Client: My target is the ribosomal protein S18-alanine N-acetyltransferase of a Christensenellaceae bacterium: MSDYSIRRAKLSDIEAVYAIECAVYNAPWSLDSFEFEIITNPVAHYFVVEYEGSIIAYAGIHVILEEAYITNIAVLPAYRQKGIGTMLLSHVIKHASKLGATYITLEVRTSNAAAISLYKRFGFHIVNMRKNYYQDTGEDAYLMLCDKLPFPDIDFME

My starting minibinder is: MKKLTKEEKKERRKKIRKLIREYLKERGVEYDDVGPGESGNPELHEKIRDYLIEIYNIIQKELKQ

Backbone model:
């Protein structure tokens, strides 16, 4: 059935994560950057979605003190509009909160209405614009902020 | 879990943020102005990678106190 699972990214996932990045972005991070993020970077936390033995999506965050920053949420085009972005976003927000973050920021292309709508549903709001942020197109980015994170949940029975 | 008071945790975080800010300022890097970059900004990520390791070291040193 549709049994999507989230787990922490590991060394063997790096090439699959890079392949997703290349499929989704015109100016992808390098393979070395993903190796650094997944293996070496102590403030980074990366997760993958598995489906039928394949990695079909990933998300990453940085957490420094009370601040979290979503580096990316990427879903292979064939698996979009199946709630995977929502599942990943929920997972990384909960993880950031568990690590002590009280707010999360991210950048998003101003043209990416679907992503902006998703982030707004999670309580993100636009707080700034970065002009010419994206190298591939010169497109602007919205800076979005969510400052009402779920606290350590007494109501979430683990 | 840690047994620090709310006030003690707040003061430790303020100290850590100050140390991180001073570290970055000495090197002409303003992390907060640009962030680590979304995947669409790989050049920025490569610029700050080694600073992220040292930021972590600063945090760990203060948490051991």
């Amino acid at each position: 059935m549709s049994d999507y699972s989230i787990r922490r990214a590991k060394l063997s996932d790096i090439e699959a994560v890079y392949a997703i990045e290349c499929a989704v972005y015109n100016a992808p991070w390098s393979l070395d950057s993903f190796e650094f993020e997944i293996i070496t970077n102590p403030v980074a936390h990366y997760f993958v979605v598995e489906y039928e033995g394949s990695i079909i999506a990933y998300a990453g965050i940085h957490v420094i003190l009370e601040e979290a920053y979503i580096t990316n949420i990427a879903v292979l085009p064939a698996y979009r509009q199946k709630g995977i972005g929502t599942m990943l976003l929920s997972h990384v927000i909960k993880h950031a909160s568990k690590l002590g973050a009280t707010y999360i920021t991210l950048e998003v292309r101003t043209s990416n209405a679907a992503a902006i709508s998703l982030y707004k549903r999670f309580g993100f709001h636009i707080v700034n614009m970065r002009k010419n942020y994206y190298q591939d197109t010169g497109e602007d980015a919205y800076l979005m902020l969510c400052d009402k994170l779920p606290f350590p949940d007494i109501d979430f029975m683990e | 879990m840690k047994k620090l008071t709310k006030e003690e945790k707040k003061e430790r975080r303020k100290k850590i943020r100050k140390l991180i800010r001073e570290y970055l300022k000495e090197r002409g890097v303003e992390y907060d102005d640009v962030g680590p970059g979304e995947s669409g900004n790989p050049e920025l990520h490569e610029k700050i990678r080694d600073y992220l390791i040292e930021i972590y070291n600063i945090i760990q040193k203060e948490l051991k106190q």

How does it sit?

Consultant: The model cannot place it with confidence. Every structure and change in binding discussed here is a prediction, with no measurement behind it.

Client: What about Glu38→Leu in the binder's loop, with Leu52→Tyr in its second helix?

Consultant: Neither old residue has reliable contacts. The mutant is superior by the score and becomes the reference. Leu38 rests on target Trp29 and hydrogen-bonds to it through the backbone, while Tyr52 lies against target Asn41, Val43, His62 and Ile64. Both plausibly cover greasy surface, but their contributions are inseparable.

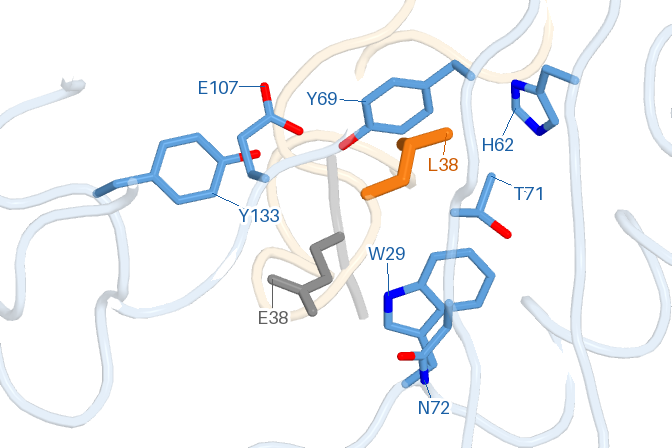
Glu38→Leu near target Trp29, His62 and Tyr69, with the old side chain gray, the new orange and target residues blue. Throughout, dashed lines are the polar contacts of just the one model drawn; the description keeps to bonds found in a majority of the models.

Client: And Ile53→Tyr, in the second helix?

Consultant: Ile53 grazes target Phe36, Thr40 and Pro42. The mutation is expected to hurt. No dependable pose remains, perhaps because the ring is too bulky.

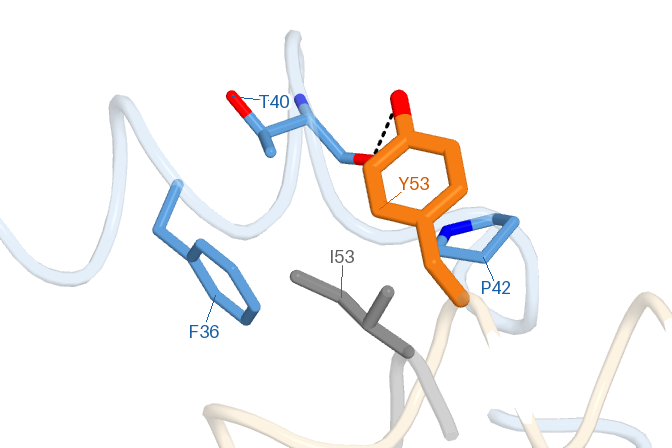
Ile53→Tyr beside target Phe36, Thr40 and Pro42.

Client: Gly35→Tyr with Glu46→Asp?

Consultant: The backbone of loop residue Gly35 bonds to target Tyr69; Glu46, in the second helix, hydrogen-bonds to target Ser30 and Ser33. Predicted affinity holds about level, so the reference stays. The binder shifts, Tyr35 meets target Arg130 and Leu143, and the shorter Asp46 loses both serines. Gains and losses may cancel.

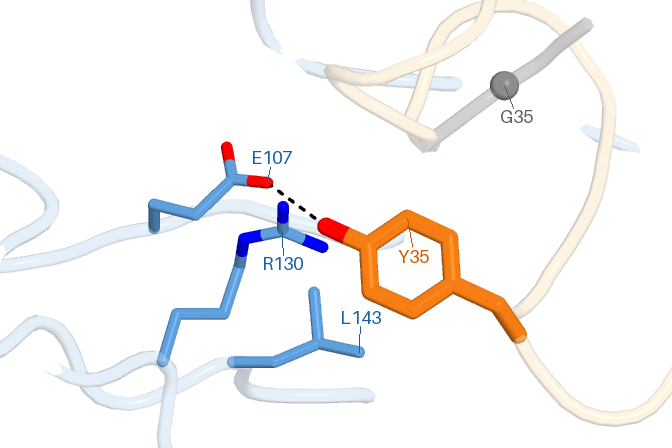
Gly35→Tyr near target Glu107, Arg130 and Leu143, with the old binder overlaid on the new pose.

Client: Arg17→Asn, Pro36→Met and Glu43→Arg together?

Consultant: Arg17, in the first helix, leans on target Leu65 and salt-bridges to Glu66. Loop residue Pro36 skims target Tyr69, Glu107, Arg130 and Tyr133; Glu43, in the second helix, skims Gln135. This mutant is less likely to bind, by the model. Its placement is uncertain, and the lost salt bridge is only one suspect.

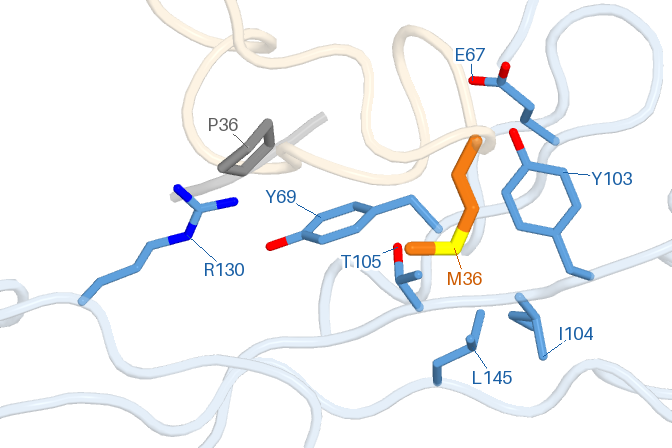
Pro36→Met overlaid on the earlier pose, near target Glu67, Tyr69 and Arg130.

Client: What does Ile53→Phe do?

Consultant: It replaces the same light contact with target Phe36, Thr40 and Pro42, and predicted affinity falls. The pose is again unreliable, suggesting that the ring, with or without a hydroxyl, fits poorly.

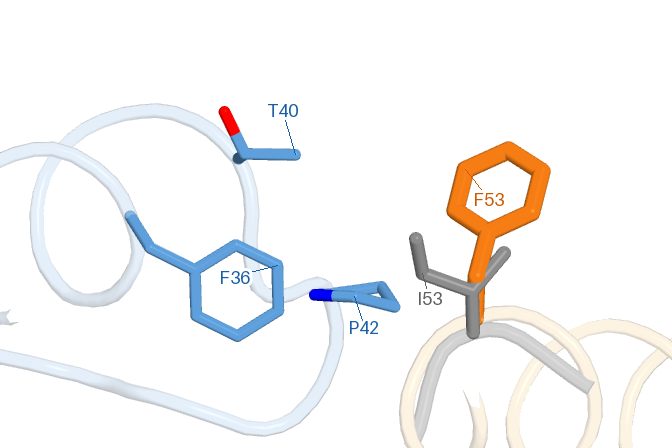
Ile53→Phe beside target Phe36, Thr40 and Pro42.

Client: Pro42→Leu with Glu43→Trp, early in the second helix?

Consultant: Pro42 sits on target Trp29, and Glu43 brushes Gln135. The pair is predicted to destabilize the complex. No clear pose emerges; proline's rigidity may matter, or tryptophan may crowd the site.

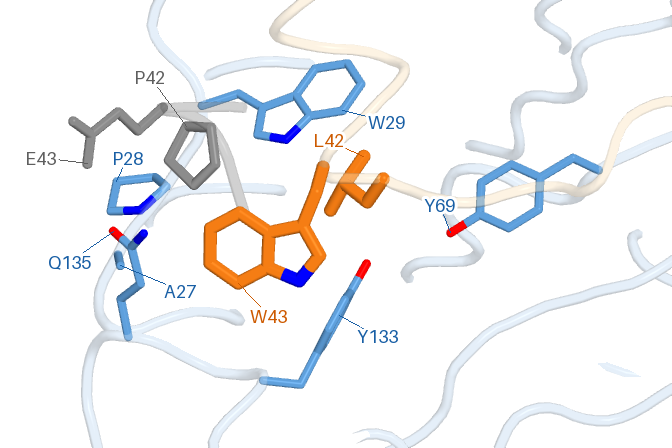
Pro42→Leu and Glu43→Trp overlaid on the earlier pose, near target Trp29, Tyr133 and Gln135.

Client: His45→Tyr, further along that helix?

Consultant: His45 lies against target Trp29, Ser33 and Glu37, hydrogen-bonding to the glutamate. The mutation is expected to help and enters the reference. Tyr45 keeps the same partners, so its larger ring may simply fill the space better.

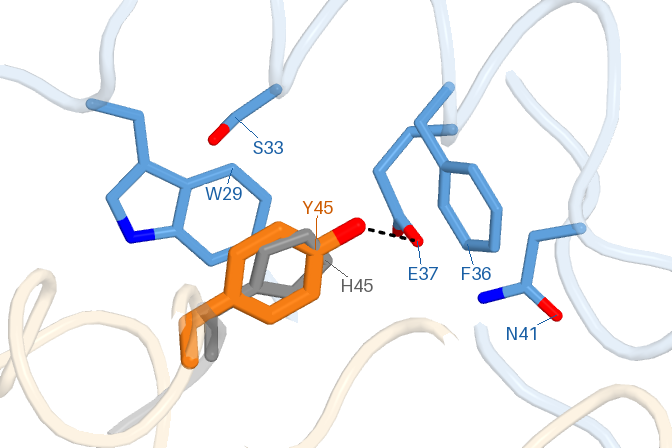
His45→Tyr among target Trp29, Ser33 and Glu37.

Client: Asn41→His, in the loop?

Consultant: Binder Asn41 just reaches target Tyr133 and Gln135. The mutant is roughly tied by the score and is not kept. His41 rests on Tyr133 and bonds to its backbone, but binder Tyr52 loses target Ile64, possibly offsetting that gain.

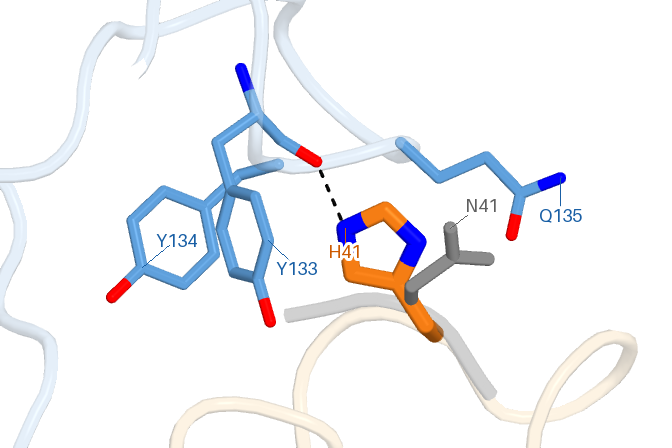
Asn41→His near target Tyr133, Tyr134 and Gln135.

Client: Asp32→Gln and Pro36→Phe, also in the loop?

Consultant: Binder Asp32 makes a backbone hydrogen bond with target Arg130, and Pro36 now nestles against target Tyr69 and Thr105 through Glu107. Predicted affinity hardly moves, and the reference stands. Gln32 has no lasting partner, while Phe36 covers target Tyr69 and Leu143, which may compensate.

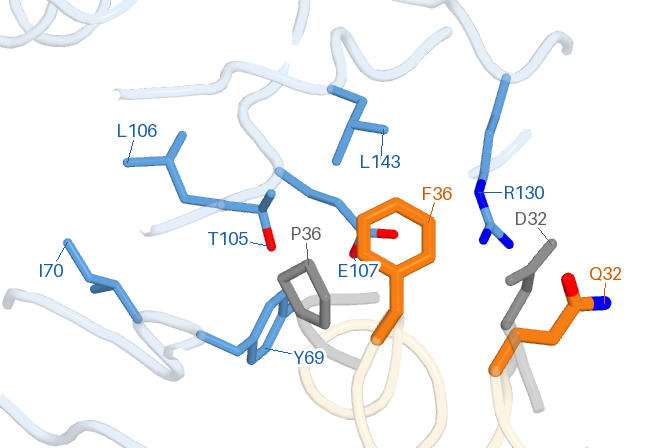
Asp32→Gln and Pro36→Phe near target Tyr69, Arg130 and Leu143.

Client: Arg49→Ile, in the second helix?

Consultant: Arg49 salt-bridges to target Asp32, hydrogen-bonds to Ser33 and lies on Phe36. Predicted affinity falls sharply. Isoleucine keeps only Phe36, and binder Tyr52 slips off target Ile64. Arginine's charged tip probably supplies what a hydrocarbon cannot.

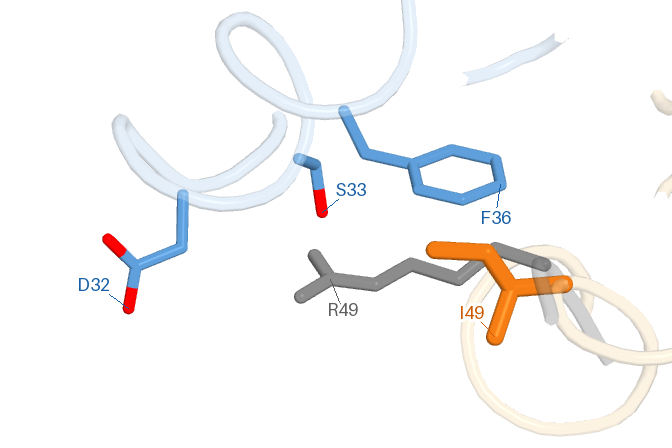
Arg49→Ile facing target Asp32, Ser33 and Phe36.

Client: Glu43→Phe alone?

Consultant: Glu43 has no steady partner in this reference. The mutant is inferior by the score. Phe43 reaches target Tyr133, but the binder shifts and its Pro42 and Tyr45 leave target Trp29, apparently a poor trade.

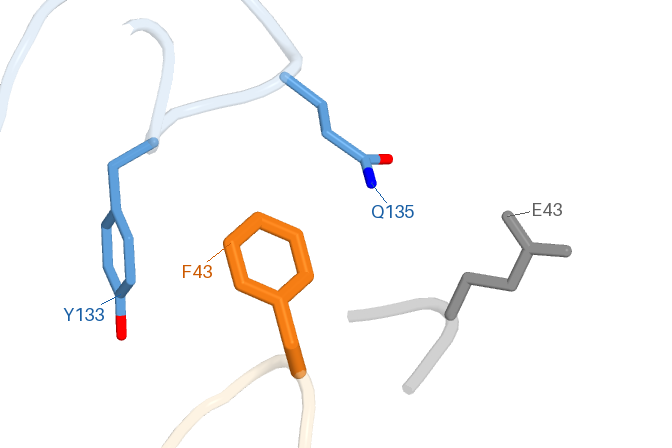
Glu43→Phe near target Tyr133 and Gln135, with the old binder overlaid on the new pose.

Client: Leu63→Arg, near the binder's end?

Consultant: Leu63 makes no consistent target contact. This mutant is more likely to bind, by the model, and becomes the reference. Arg63 only brushes target Leu65, while binder Tyr31 gains contact with target Glu67. Positive charge may suit this acidic region, though no new salt bridge appears.

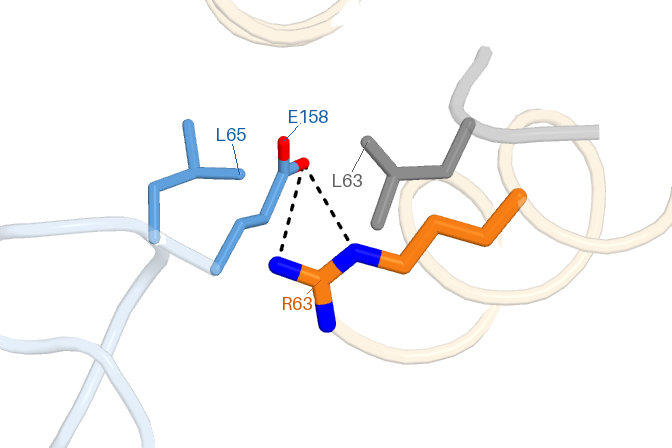
Leu63→Arg near target Leu65 and Glu158.

Client: Arg13→Asn, Pro36→Gln and Ser39→Met?

Consultant: Arg13, in the first helix, touches target Leu65 and salt-bridges to Glu66. In the loop, Pro36 contacts target Tyr69, Glu107 and Leu143, and Ser39 grazes Trp29 and Thr71. The trio is predicted to stabilize the complex and is carried forward. Asn13 keeps Leu65 and hydrogen-bonds to Glu66. Gln36 lies along Tyr69 and Arg130 and bonds to Tyr133. Met39 reaches target Trp29, Phe34 and Asn72, plausibly filling space serine leaves empty, though no mutation is isolated.

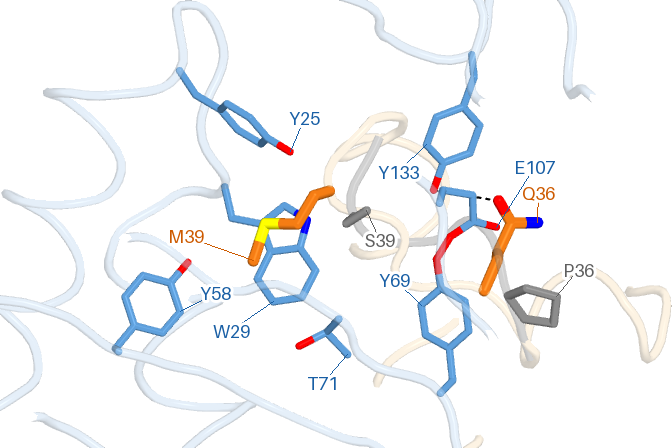
Pro36→Gln and Ser39→Met near target Trp29, Tyr69 and Tyr133.

Client: Leu38→Phe with Glu43→Met?

Consultant: Leu38's backbone bonds to target Trp29 and Tyr133, and Glu43 skims Gln135. Together the mutations are expected to hurt. Phe38 presses against target Trp29 and His62 but loses the Tyr133 bond, while Met43 gains nothing. The ring may displace the loop, although either mutation could be responsible.

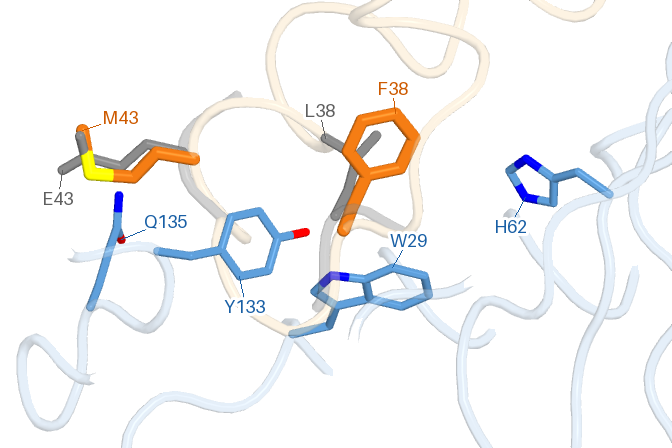
Leu38→Phe and Glu43→Met near target Trp29, His62, Tyr133 and Gln135.

Client: Met39→Leu, Pro42→Tyr and Arg49→Trp?

Consultant: Met39 contacts target Trp29, Phe34 and Asn72; Pro42, Trp29 and Gln135; and Arg49, Asp32, Ser33 and Phe36. This mutant is far less likely to bind, by the model. It has no trustworthy pose. Losing arginine's charge probably contributes, as with isoleucine.

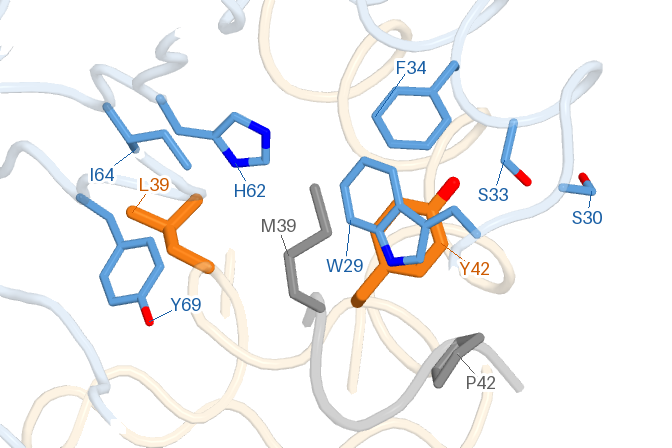
Met39→Leu and Pro42→Tyr overlaid on the earlier pose, near target Trp29, Ser33 and Phe34.

Client: Lys3→Asn in the opening loop, with Arg12→Gln in the first helix?

Consultant: Neither old residue steadily touches the target. Predicted affinity rises, and both join the reference. The replacements find no partners either; binder Met39 gains target Thr71, and binder Ile55 loses target Ile64. The contacts leave this result unexplained.

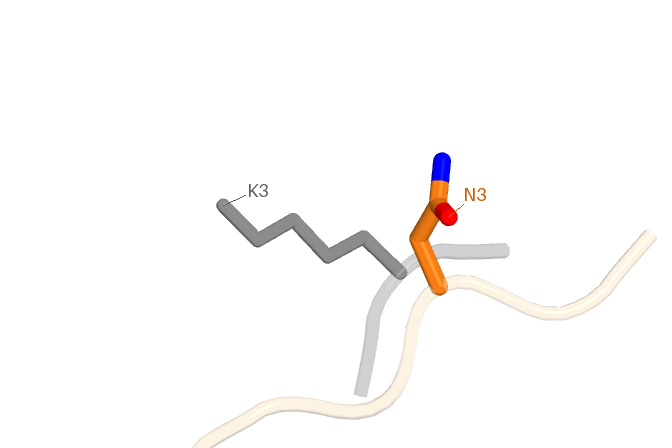
Lys3→Asn, with no target residue close enough to draw.

Client: Tyr31→Leu, Pro42→Thr and Tyr52→Glu?

Consultant: Loop residue Tyr31 hydrogen-bonds to target Glu67, Pro42 rests on target Trp29 and Gln135, and Tyr52 covers target Asn41, Val43, His62 and Ile64. The mutant is far inferior by the score. The binder sits differently, with Leu31 detached and Thr42 on target Glu107. Glu52 hydrogen-bonds to Asn41 and His62 but approaches target Glu37, so repulsion may add to the lost packing.

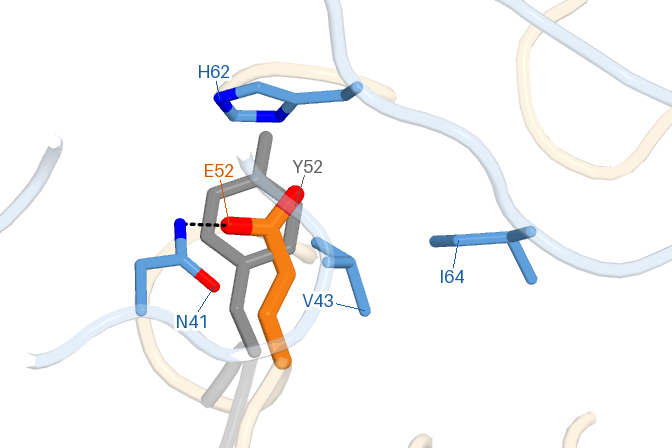
Tyr52→Glu among target Asn41, Val43, His62 and Ile64.

Client: Which design comes out best?

Consultant: The reference that last gained Lys3→Asn and Arg12→Gln. It is far superior to the start by the score, with a confidently modelled interface: MKNLTKEEKKEQNKKIRKLIREYLKERGVEYDDVGQGLMGNPELYEKIRDYYIEIYNIIQKERKQ

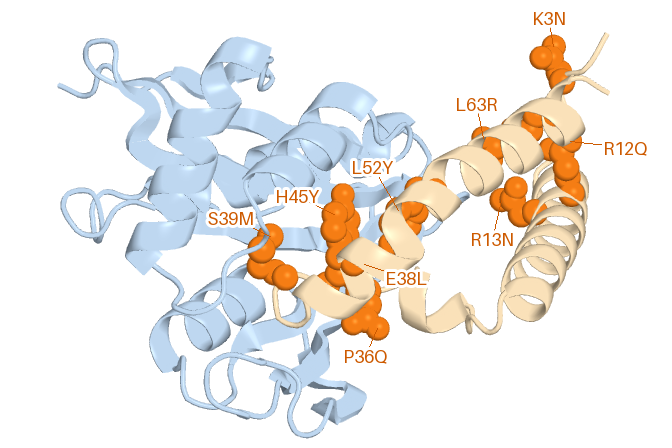
The final complex, with the target pale blue, the binder pale orange and side chains that differ from the start as orange spheres.

Client: What does this target want from a binder?

Consultant: The predictions favor surrounding target Trp29 with a long, flexible hydrophobic side chain at binder position 39, proline at 42 and tyrosine at 45, with Leu38's backbone bonding to Trp29 and Tyr133. They favor arginine at 49 facing target Asp32, tyrosine at 52 over Val43, His62 and Ile64, and compact isoleucine at 53 against Phe36.

Polar contacts complete the modelled interface: binder Asn13, Arg17 and Tyr31 engage target Glu66 and Glu67, binder Asp32 pairs with target Arg130, and binder Gln36 and Glu46 bond to target Tyr133 and Ser30, respectively.

The predictions disfavor rings at 53, hydrophobic replacements for Arg49, and phenylalanine at 43 that draws the binder off Trp29. Replacing Pro42, enlarging Leu38 or putting an acid at 52 also looks risky, though those mutations appear only in combinations.